# Swapping side chains on a minibinder for a Corynebacterium HEPN domain

Our starting design is a 65-residue minibinder, and its target is a SAV-6107-like HEPN domain-containing protein from Corynebacterium. All structures and binding effects here are computed predictions, with no laboratory measurement behind them.

Target sequence: MSSVISATTGTVMGAASHHGQGTKRVGSFLSAAESLLASASAHLGEGKCDLALEDAYRAALRVAGAVNASSPVIARRKRLPTSAWDKLSLTGEVGKGWAVQFKRYSALRGRVASGIVEHPPRADVVALLDLAYAFYDDAVFGPDGAAVA

Starting binder: MNVSEEELAAKMRRMPGHDDEEFDYNEEVAVAFAKKNGIEVRSEEDAKRLVELMKKVNRKIVAEQ

The two are predicted to dock like this:
Amino acid sequence: MSSVISATTGTVMGAASHHGQGTKRVGSFLSAAESLLASASAHLGEGKCDLALEDAYRAALRVAGAVNASSPVIARRKRLPTSAWDKLSLTGEVGKGWAVQFKRYSALRGRVASGIVEHPPRADVVALLDLAYAFYDDAVFGPDGAAVA
Amino acid sequence: MNVSEEELAAKMRRMPGHDDEEFDYNEEVAVAFAKKNGIEVRSEEDAKRLVELMKKVNRKIVAEQ
């Protein structure tokens, strides 16, 4: 873990006053994501792939919320897209990479939520959940993550 | 099709994704939802209208949060 870069200013996004408020929001997003990941894992273990898929997708949205909330690029913009994935894409190439991957699951999510697909393939749900966990780990422990920043 | 925004919102609150901006509403989803909830969709035009109404309701629900 290379915390020296992000610890040097505490002001990459600004003063302690901003840090305190932004940290609460980021923490809330990440806490929600962690709960959703745990719930998705539990549902997957019970064979409830539809519920696991929804929780995994929503967990990823919460992680995106945390990244977007801590992003100086997002903070500086006058106009923002409403989509969390589109916001995430604006944060940089890393965020864009995550957004592209998660967007591929949007259609499956819609079909499952509406009942068109009652039983999504377990392999797809496992892949999404693995991706959501990886995104969480990157957001928390990666070079720009909350633990390093 | 004859469904008010309020009736639609009540039905949508039971479906996953009604409360986030990333849910991808389309005609396939809208028709499946309508069938499940007793909303008559008699034409492609009805399906398109329902998609737009569902998007509108979704935006309102998200805005309440």

The binder lays a long loop across a mostly helical, arginine-rich surface. Its Met15 touches target Ser114, and Pro16 rests on Glu54 and Ala113. Binder Asp19 and Asp20 form salt bridges with target Arg58, with Asp20 also reaching Arg109. Binder Glu22 sits among target Leu61, Ser83, Ala84 and Trp85, while Phe23 covers Arg109, Gly110 and Ala113. From the binder's second helix, Glu28, Val29 and Ala32 meet the target between Gly110 and Ile116.

Each mutant is built on, and compared with, the best design so far: the template.

## E22V and E28M

Is this mutant a gain or a loss for binding?

Result: A large predicted loss.

No reliable binding pose emerges. In the template, Glu22 hydrogen-bonds to target Ser83 and the Ala84 backbone, and Glu28 pairs with target Arg111. Neither valine nor methionine can offer these polar interactions, so either swap could be responsible.

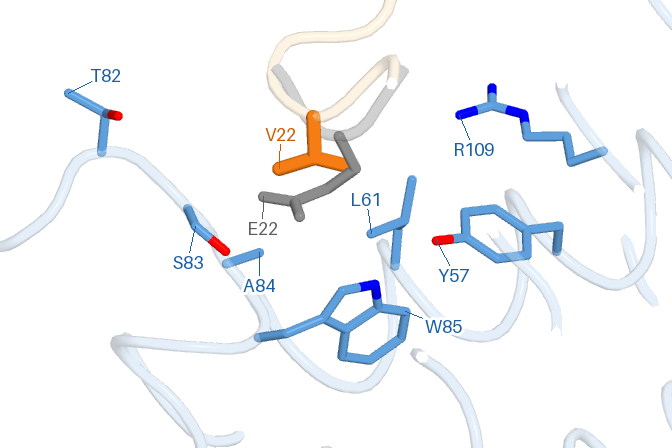
E22V overlaid on the template pose near target Ser83, Ala84 and Trp85, with the old side chain gray, the new one orange and target residues blue. These views use one predicted model apiece and draw its polar contacts as dashes; some don't hold up in repeat predictions, and the text doesn't count them.

## F23W and A32D

Would these swaps make the complex more or less stable?

Result: Much less stable, according to the prediction.

The mutant cannot be placed with confidence. Tryptophan may be too bulky for Phe23's spot over target Gly110, while aspartate puts a charge where Ala32 meets the target's hydrophobic Ile116.

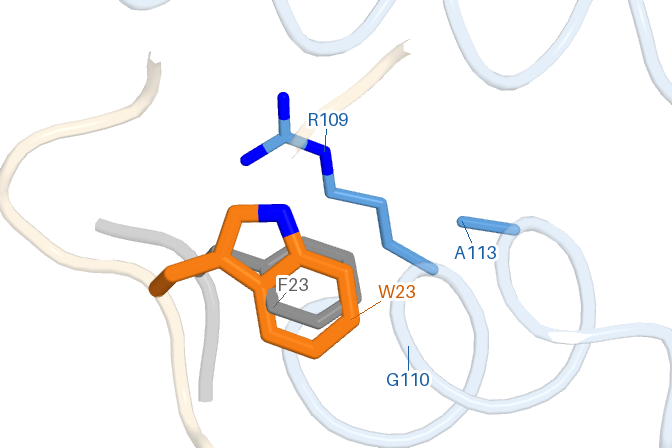
F23W overlaid on the template pose beside target Arg109, Gly110 and Ala113.

## E22D and E28W

Can this mutant out-bind the template?

Result: No, it is predicted to fall far short.

Its pose is uncertain. Aspartate keeps Glu22's charge with less reach toward target Ser83, and tryptophan cannot make Glu28's salt bridge to target Arg111. Their separate effects are unknown.

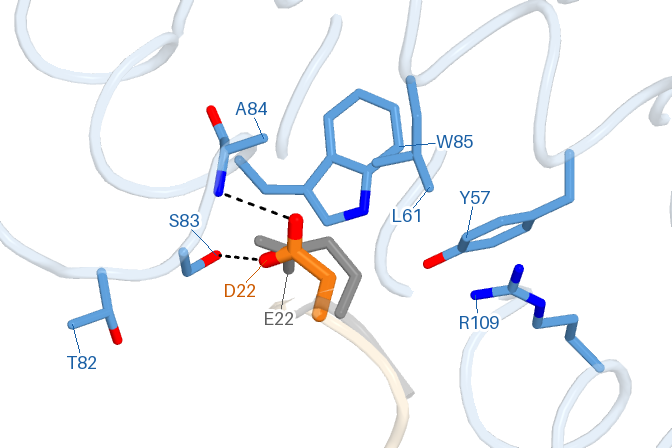
E22D near target Leu61, Ser83, Ala84 and Trp85.

## M15L, F23D and E28D

Are these swaps likely to hurt the interaction?

Result: Yes, the prediction suggests they hurt it badly.

No convincing complex forms. Losing Phe23's ring probably strips useful packing from target Gly110 and Ala113. However, the mutant also alters the side chain touching target Ser114 and shortens the acid facing Arg111.

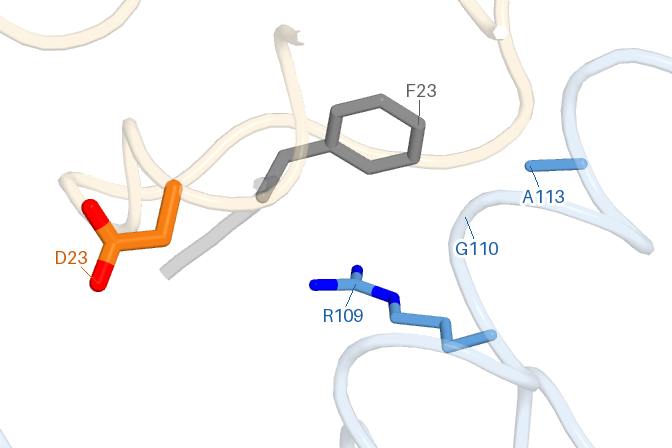
F23D overlaid on the template pose beside target Arg109, Gly110 and Ala113.

## D20T and E22D

Is binding preserved, improved or reduced?

Result: Greatly improved in the prediction, making this the new template.

Binder Asp20 pairs with target Arg58 and Arg109, but also lies near the negative Glu54. Neutral Thr20 packs against Arg58 and Leu61 and hydrogen-bonds to Arg109, so relief from repulsion may outweigh the lost salt bridges. Binder Asp22 keeps Glu22's contacts.

The swaps share the credit. E22D's earlier poor showing could reflect its partner E28W, or a need for Thr20.

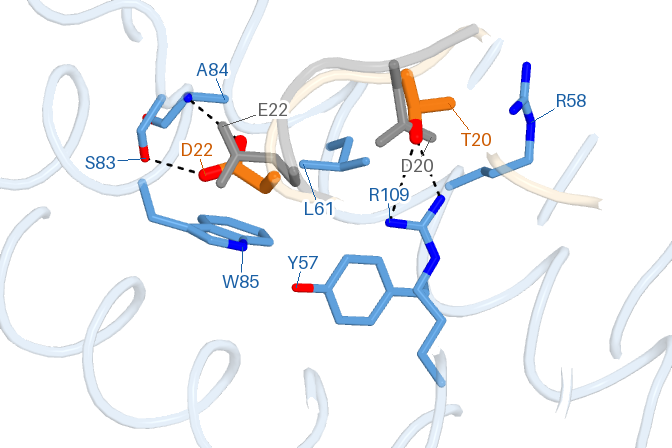
D20T and E22D among target Arg58, Leu61, Ser83, Trp85 and Arg109.

## A9K, N26T and E27D

Do these swaps add up to a gain or a loss?

Result: A predicted gain, and all three join the template.

The swaps lie in the binder's first helix, loop and second helix, respectively. None touches the target consistently, before or after, so contacts do not explain the gain. An effect on the binder's own shape is possible.

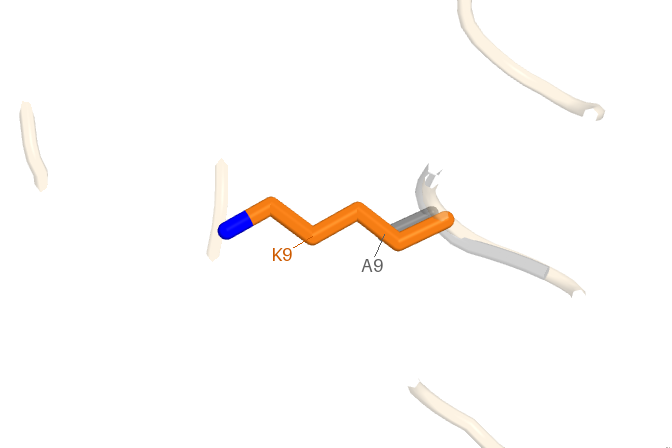
A9K, with no target residue near enough to show.

## E21D and N58H

With these swaps, is the complex more or less stable?

Result: More stable, as modelled, so both carry forward.

Binder Glu21 simply rests on target Ala84. The shorter Asp21 forms a salt bridge with Arg62 and a backbone-to-backbone hydrogen bond with Ala84. Next door, binder Asp22 gives up Ala84 and its packing on Ser83, gaining hydrogen bonds to target Tyr57, Trp85 and, through backbone, Arg109.

This reseated loop plausibly explains the gain. Position 58, in the binder's third helix, has no lasting target contact either way, though it could contribute indirectly.

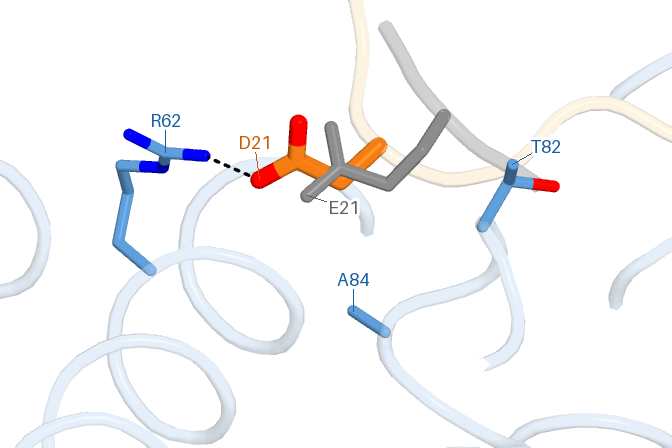
E21D beside target Arg62, Thr82 and Ala84.

## P16E and D24N

Can this pair beat the template at binding?

Result: No, it trails far behind in the prediction.

There is no trustworthy pose. Replacing Pro16 may loosen the loop and put an acid beside target Glu54. Binder Asp24, which hydrogen-bonds to target Ser106 in the template, also loses its charge.

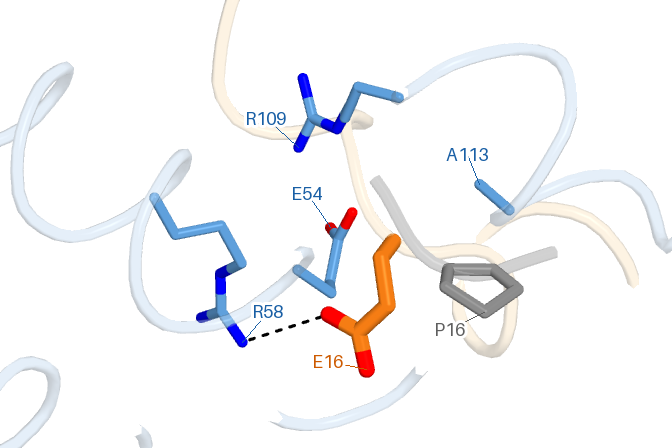
P16E near target Glu54, Arg58, Arg109 and Ala113.

## G17A and D22E

Should we expect these swaps to harm the interaction?

Result: Yes, the predicted harm is severe.

The binder finds no settled position. Gly17 only grazes target Glu54, Arg58 and Arg109, but may allow a turn that alanine resists. Glutamate fits position 22 in the starting design, yet may be too long for the present arrangement around target Tyr57 and Trp85.

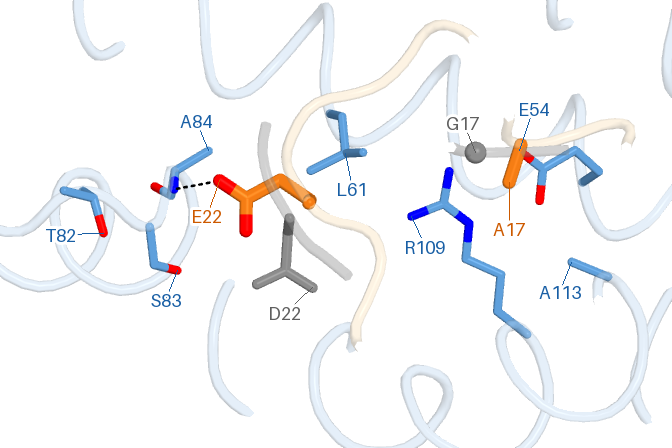
G17A and D22E near target Glu54, Leu61, Ser83 and Arg109.

## D21F and R59Y

Does binding hold, rise or fall?

Result: Predicted binding falls sharply.

Phe21 loses Asp21's bonds to target Arg62 and Ala84 and merely brushes Thr82, as binder position 59 does before and after. Binder Asp22 slips back toward Ala84, losing its hydrogen bonds to Tyr57 and Trp85, and Phe23 leaves Arg109. This suggests that Asp21 helps seat its neighbors.

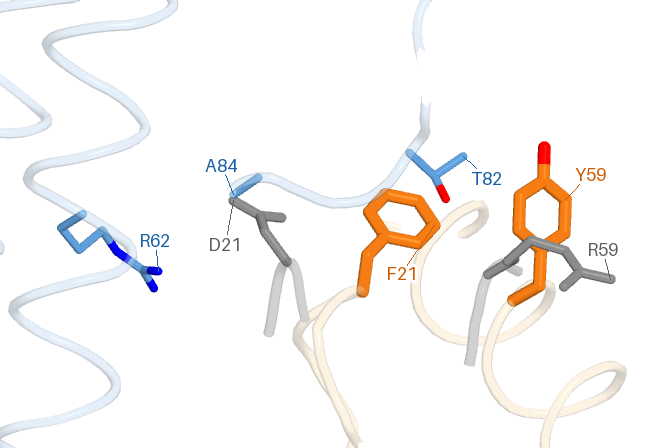
D21F and R59Y near target Arg62, Thr82 and Ala84.

## P16N and D24V

Gain or loss for binding?

Result: Seemingly a heavy loss, going by the prediction.

The pose is unresolved. Asparagine lacks Pro16's rigid ring against target Glu54 and Ala113, and valine cannot make Asp24's side-chain hydrogen bond to target Ser106. Since Asn16 is neutral, repulsion from Glu54 cannot explain both proline replacements.

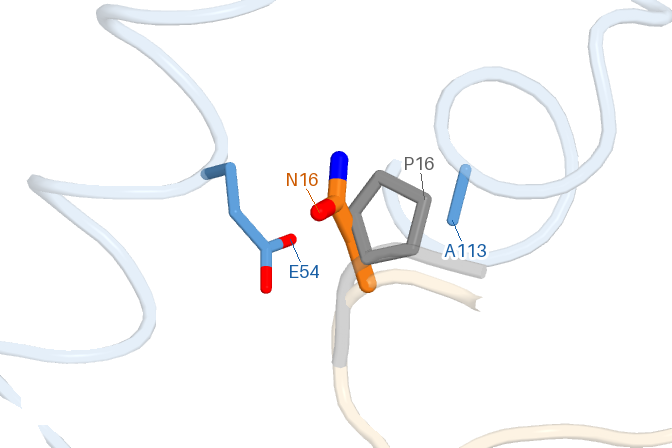
P16N beside target Glu54 and Ala113.

## E28D and V29P

Would the complex become more or less stable?

Result: Its predicted stability drops steeply.

No dependable pose appears. Proline could distort the binder's second helix where Val29 meets target Gly110 and Ser114. The shorter Asp28 may also struggle to reach target Arg111 and Ile116.

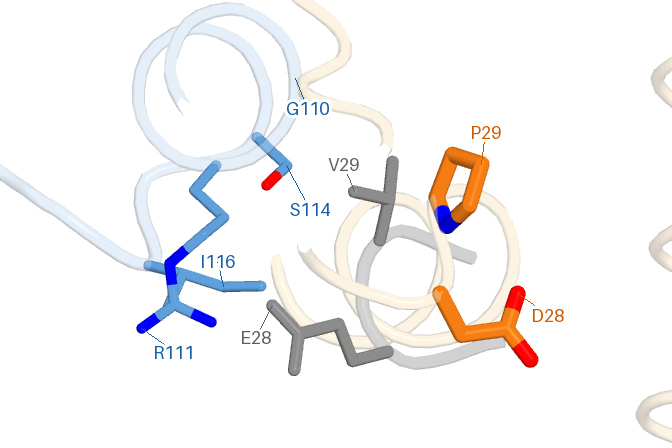
E28D and V29P overlaid on the template pose near target Gly110, Arg111, Ser114 and Ile116.

## D21T and D22G

Could this mutant bind better than the template?

Result: No, it is expected to bind far more weakly.

Binder Thr21 finds target Ser83, the Ala84 backbone and Arg109, but has no salt bridge to Arg62. Gly22 makes backbone hydrogen bonds to target Tyr57 and Ser106, with no side chain for Leu61, Ser83 or Trp85. Binder Asp24 gains Ala107 while Val29 loses Ser114. The new contacts apparently cannot replace the paired aspartates.

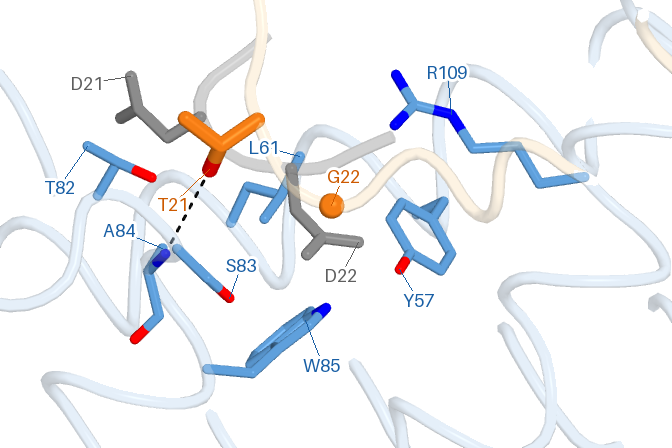
D21T and D22G near target Tyr57, Ser83, Ala84, Trp85 and Arg109.

## M15E and D24L

Is this pair likely to hurt binding?

Result: No, predicted binding stays about the same, and the template is kept.

Glu15 loses the contact Met15 now has with target Ala113. Leu24 trades the Ser106 hydrogen bond for packing on target Ser106 and Ala107. Binder Lys36 and Val62 pick up the target's Ser114 backbone and Thr82, respectively, while Asp21 loses Arg62 and Val29 loses Gly110 and Ser114.

These changes may cancel out. The tolerance of Leu24 hints that losing Pro16 drives the earlier drops involving position 24.

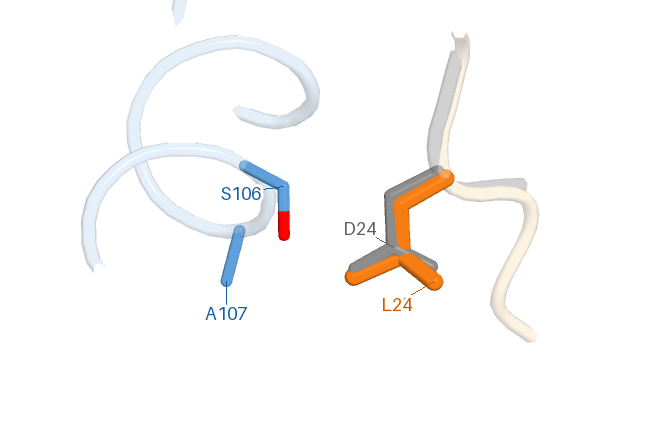
D24L beside target Ser106 and Ala107.

## F23R and K36G

Is binding maintained, strengthened or weakened?

Result: Greatly weakened, by prediction.

The mutant has no credible pose. Arginine replaces Phe23's flat ring with a positive charge beside target Arg109. Lys36 only skims target Ser114, but glycine there could weaken the binder's second helix.

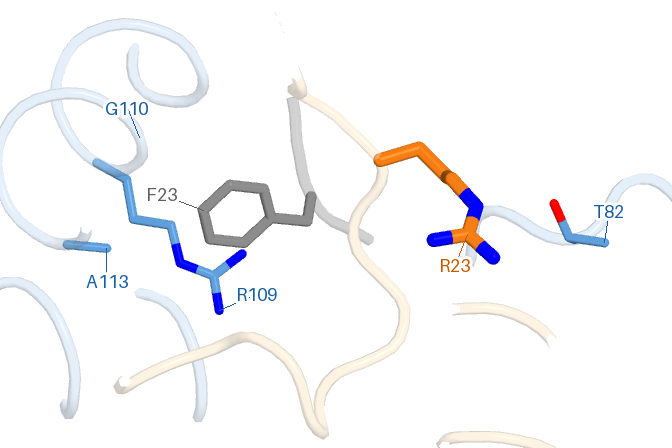
F23R overlaid on the template pose near target Arg109, Gly110 and Ala113.

## D21Y, F23Q and D24S

Does binding gain or lose from this trio?

Result: It loses substantially in the prediction.

Placement is unreliable. The swaps remove the acid facing target Arg62 and the ring covering Gly110, and change Ser106's partner. Every mutant replacing Phe23 fares poorly, although each carries other swaps.

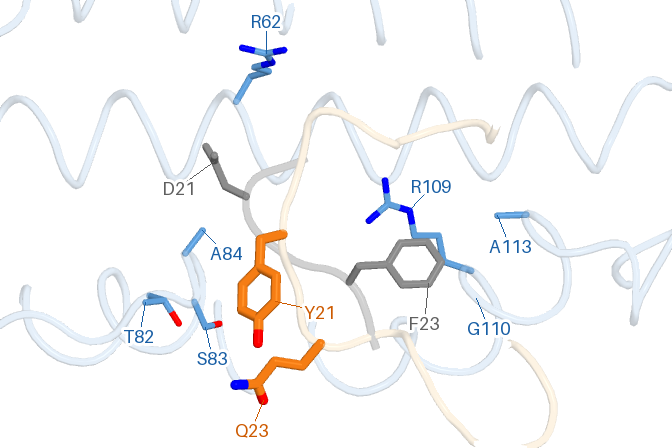
D21Y and F23Q near target Arg62, Ala84, Arg109 and Gly110.

## D19R, D22F and R59L

Do these swaps stabilize or destabilize the complex?

Result: They are predicted to destabilize it greatly.

No clear pose is found. Arg19 sets a positive charge against target Arg58, formerly a salt-bridge partner. Phe22 brings bulk and cannot make Asp22's side-chain hydrogen bonds. R59L probably matters less, since Arg59 hardly reaches target Thr82.

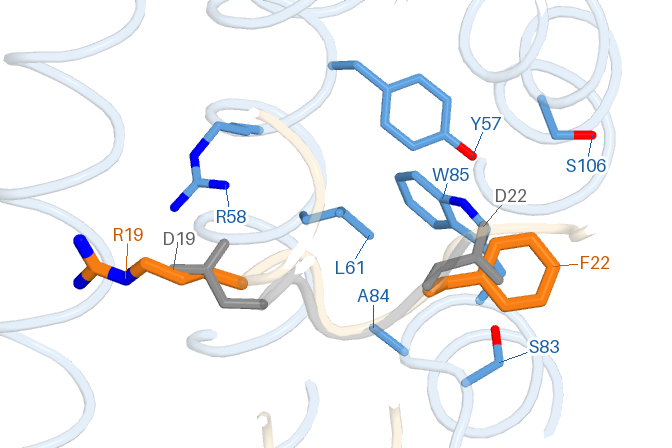
D19R and D22F overlaid on the template pose near target Tyr57, Arg58, Ser83 and Trp85.

## What this target wants

The best design carries A9K, D20T, E21D, E22D, N26T, E27D and N58H. It is predicted to bind far better than the start, with a confidently modelled interface.

Final binder: MNVSEEELKAKMRRMPGHDTDDFDYTDEVAVAFAKKNGIEVRSEEDAKRLVELMKKVHRKIVAEQ

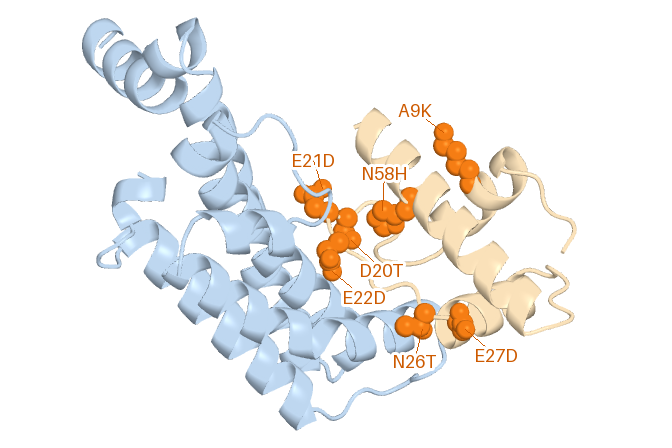
The final complex, with the target pale blue, the binder pale orange and side chains changed from the start as orange spheres.

Because swaps come in groups, single-position lessons are inferences. The predictions favor a loop of short, mostly acidic side chains: binder Asp19 for target Arg58, Asp21 for Arg62 and Ala84, and Asp22 for Tyr57, Ser83 and Trp85. At position 20, near target Glu54, they favor a small, neutral hydrogen-bonder such as threonine.

Around that core, the favored design keeps Pro16 and Gly17 in the loop and Phe23 over target Gly110. Its second helix offers Glu28 to target Arg111, with the small hydrophobic Val29 and Ala32 against Ser114 and Ile116. Binder positions 15 and 24 appear more flexible in what they accept.

The predictions discourage positive charges facing the target's arginines, aromatic rings at binder positions 21 and 22, replacing Phe23, and helix-breaking residues in the second helix.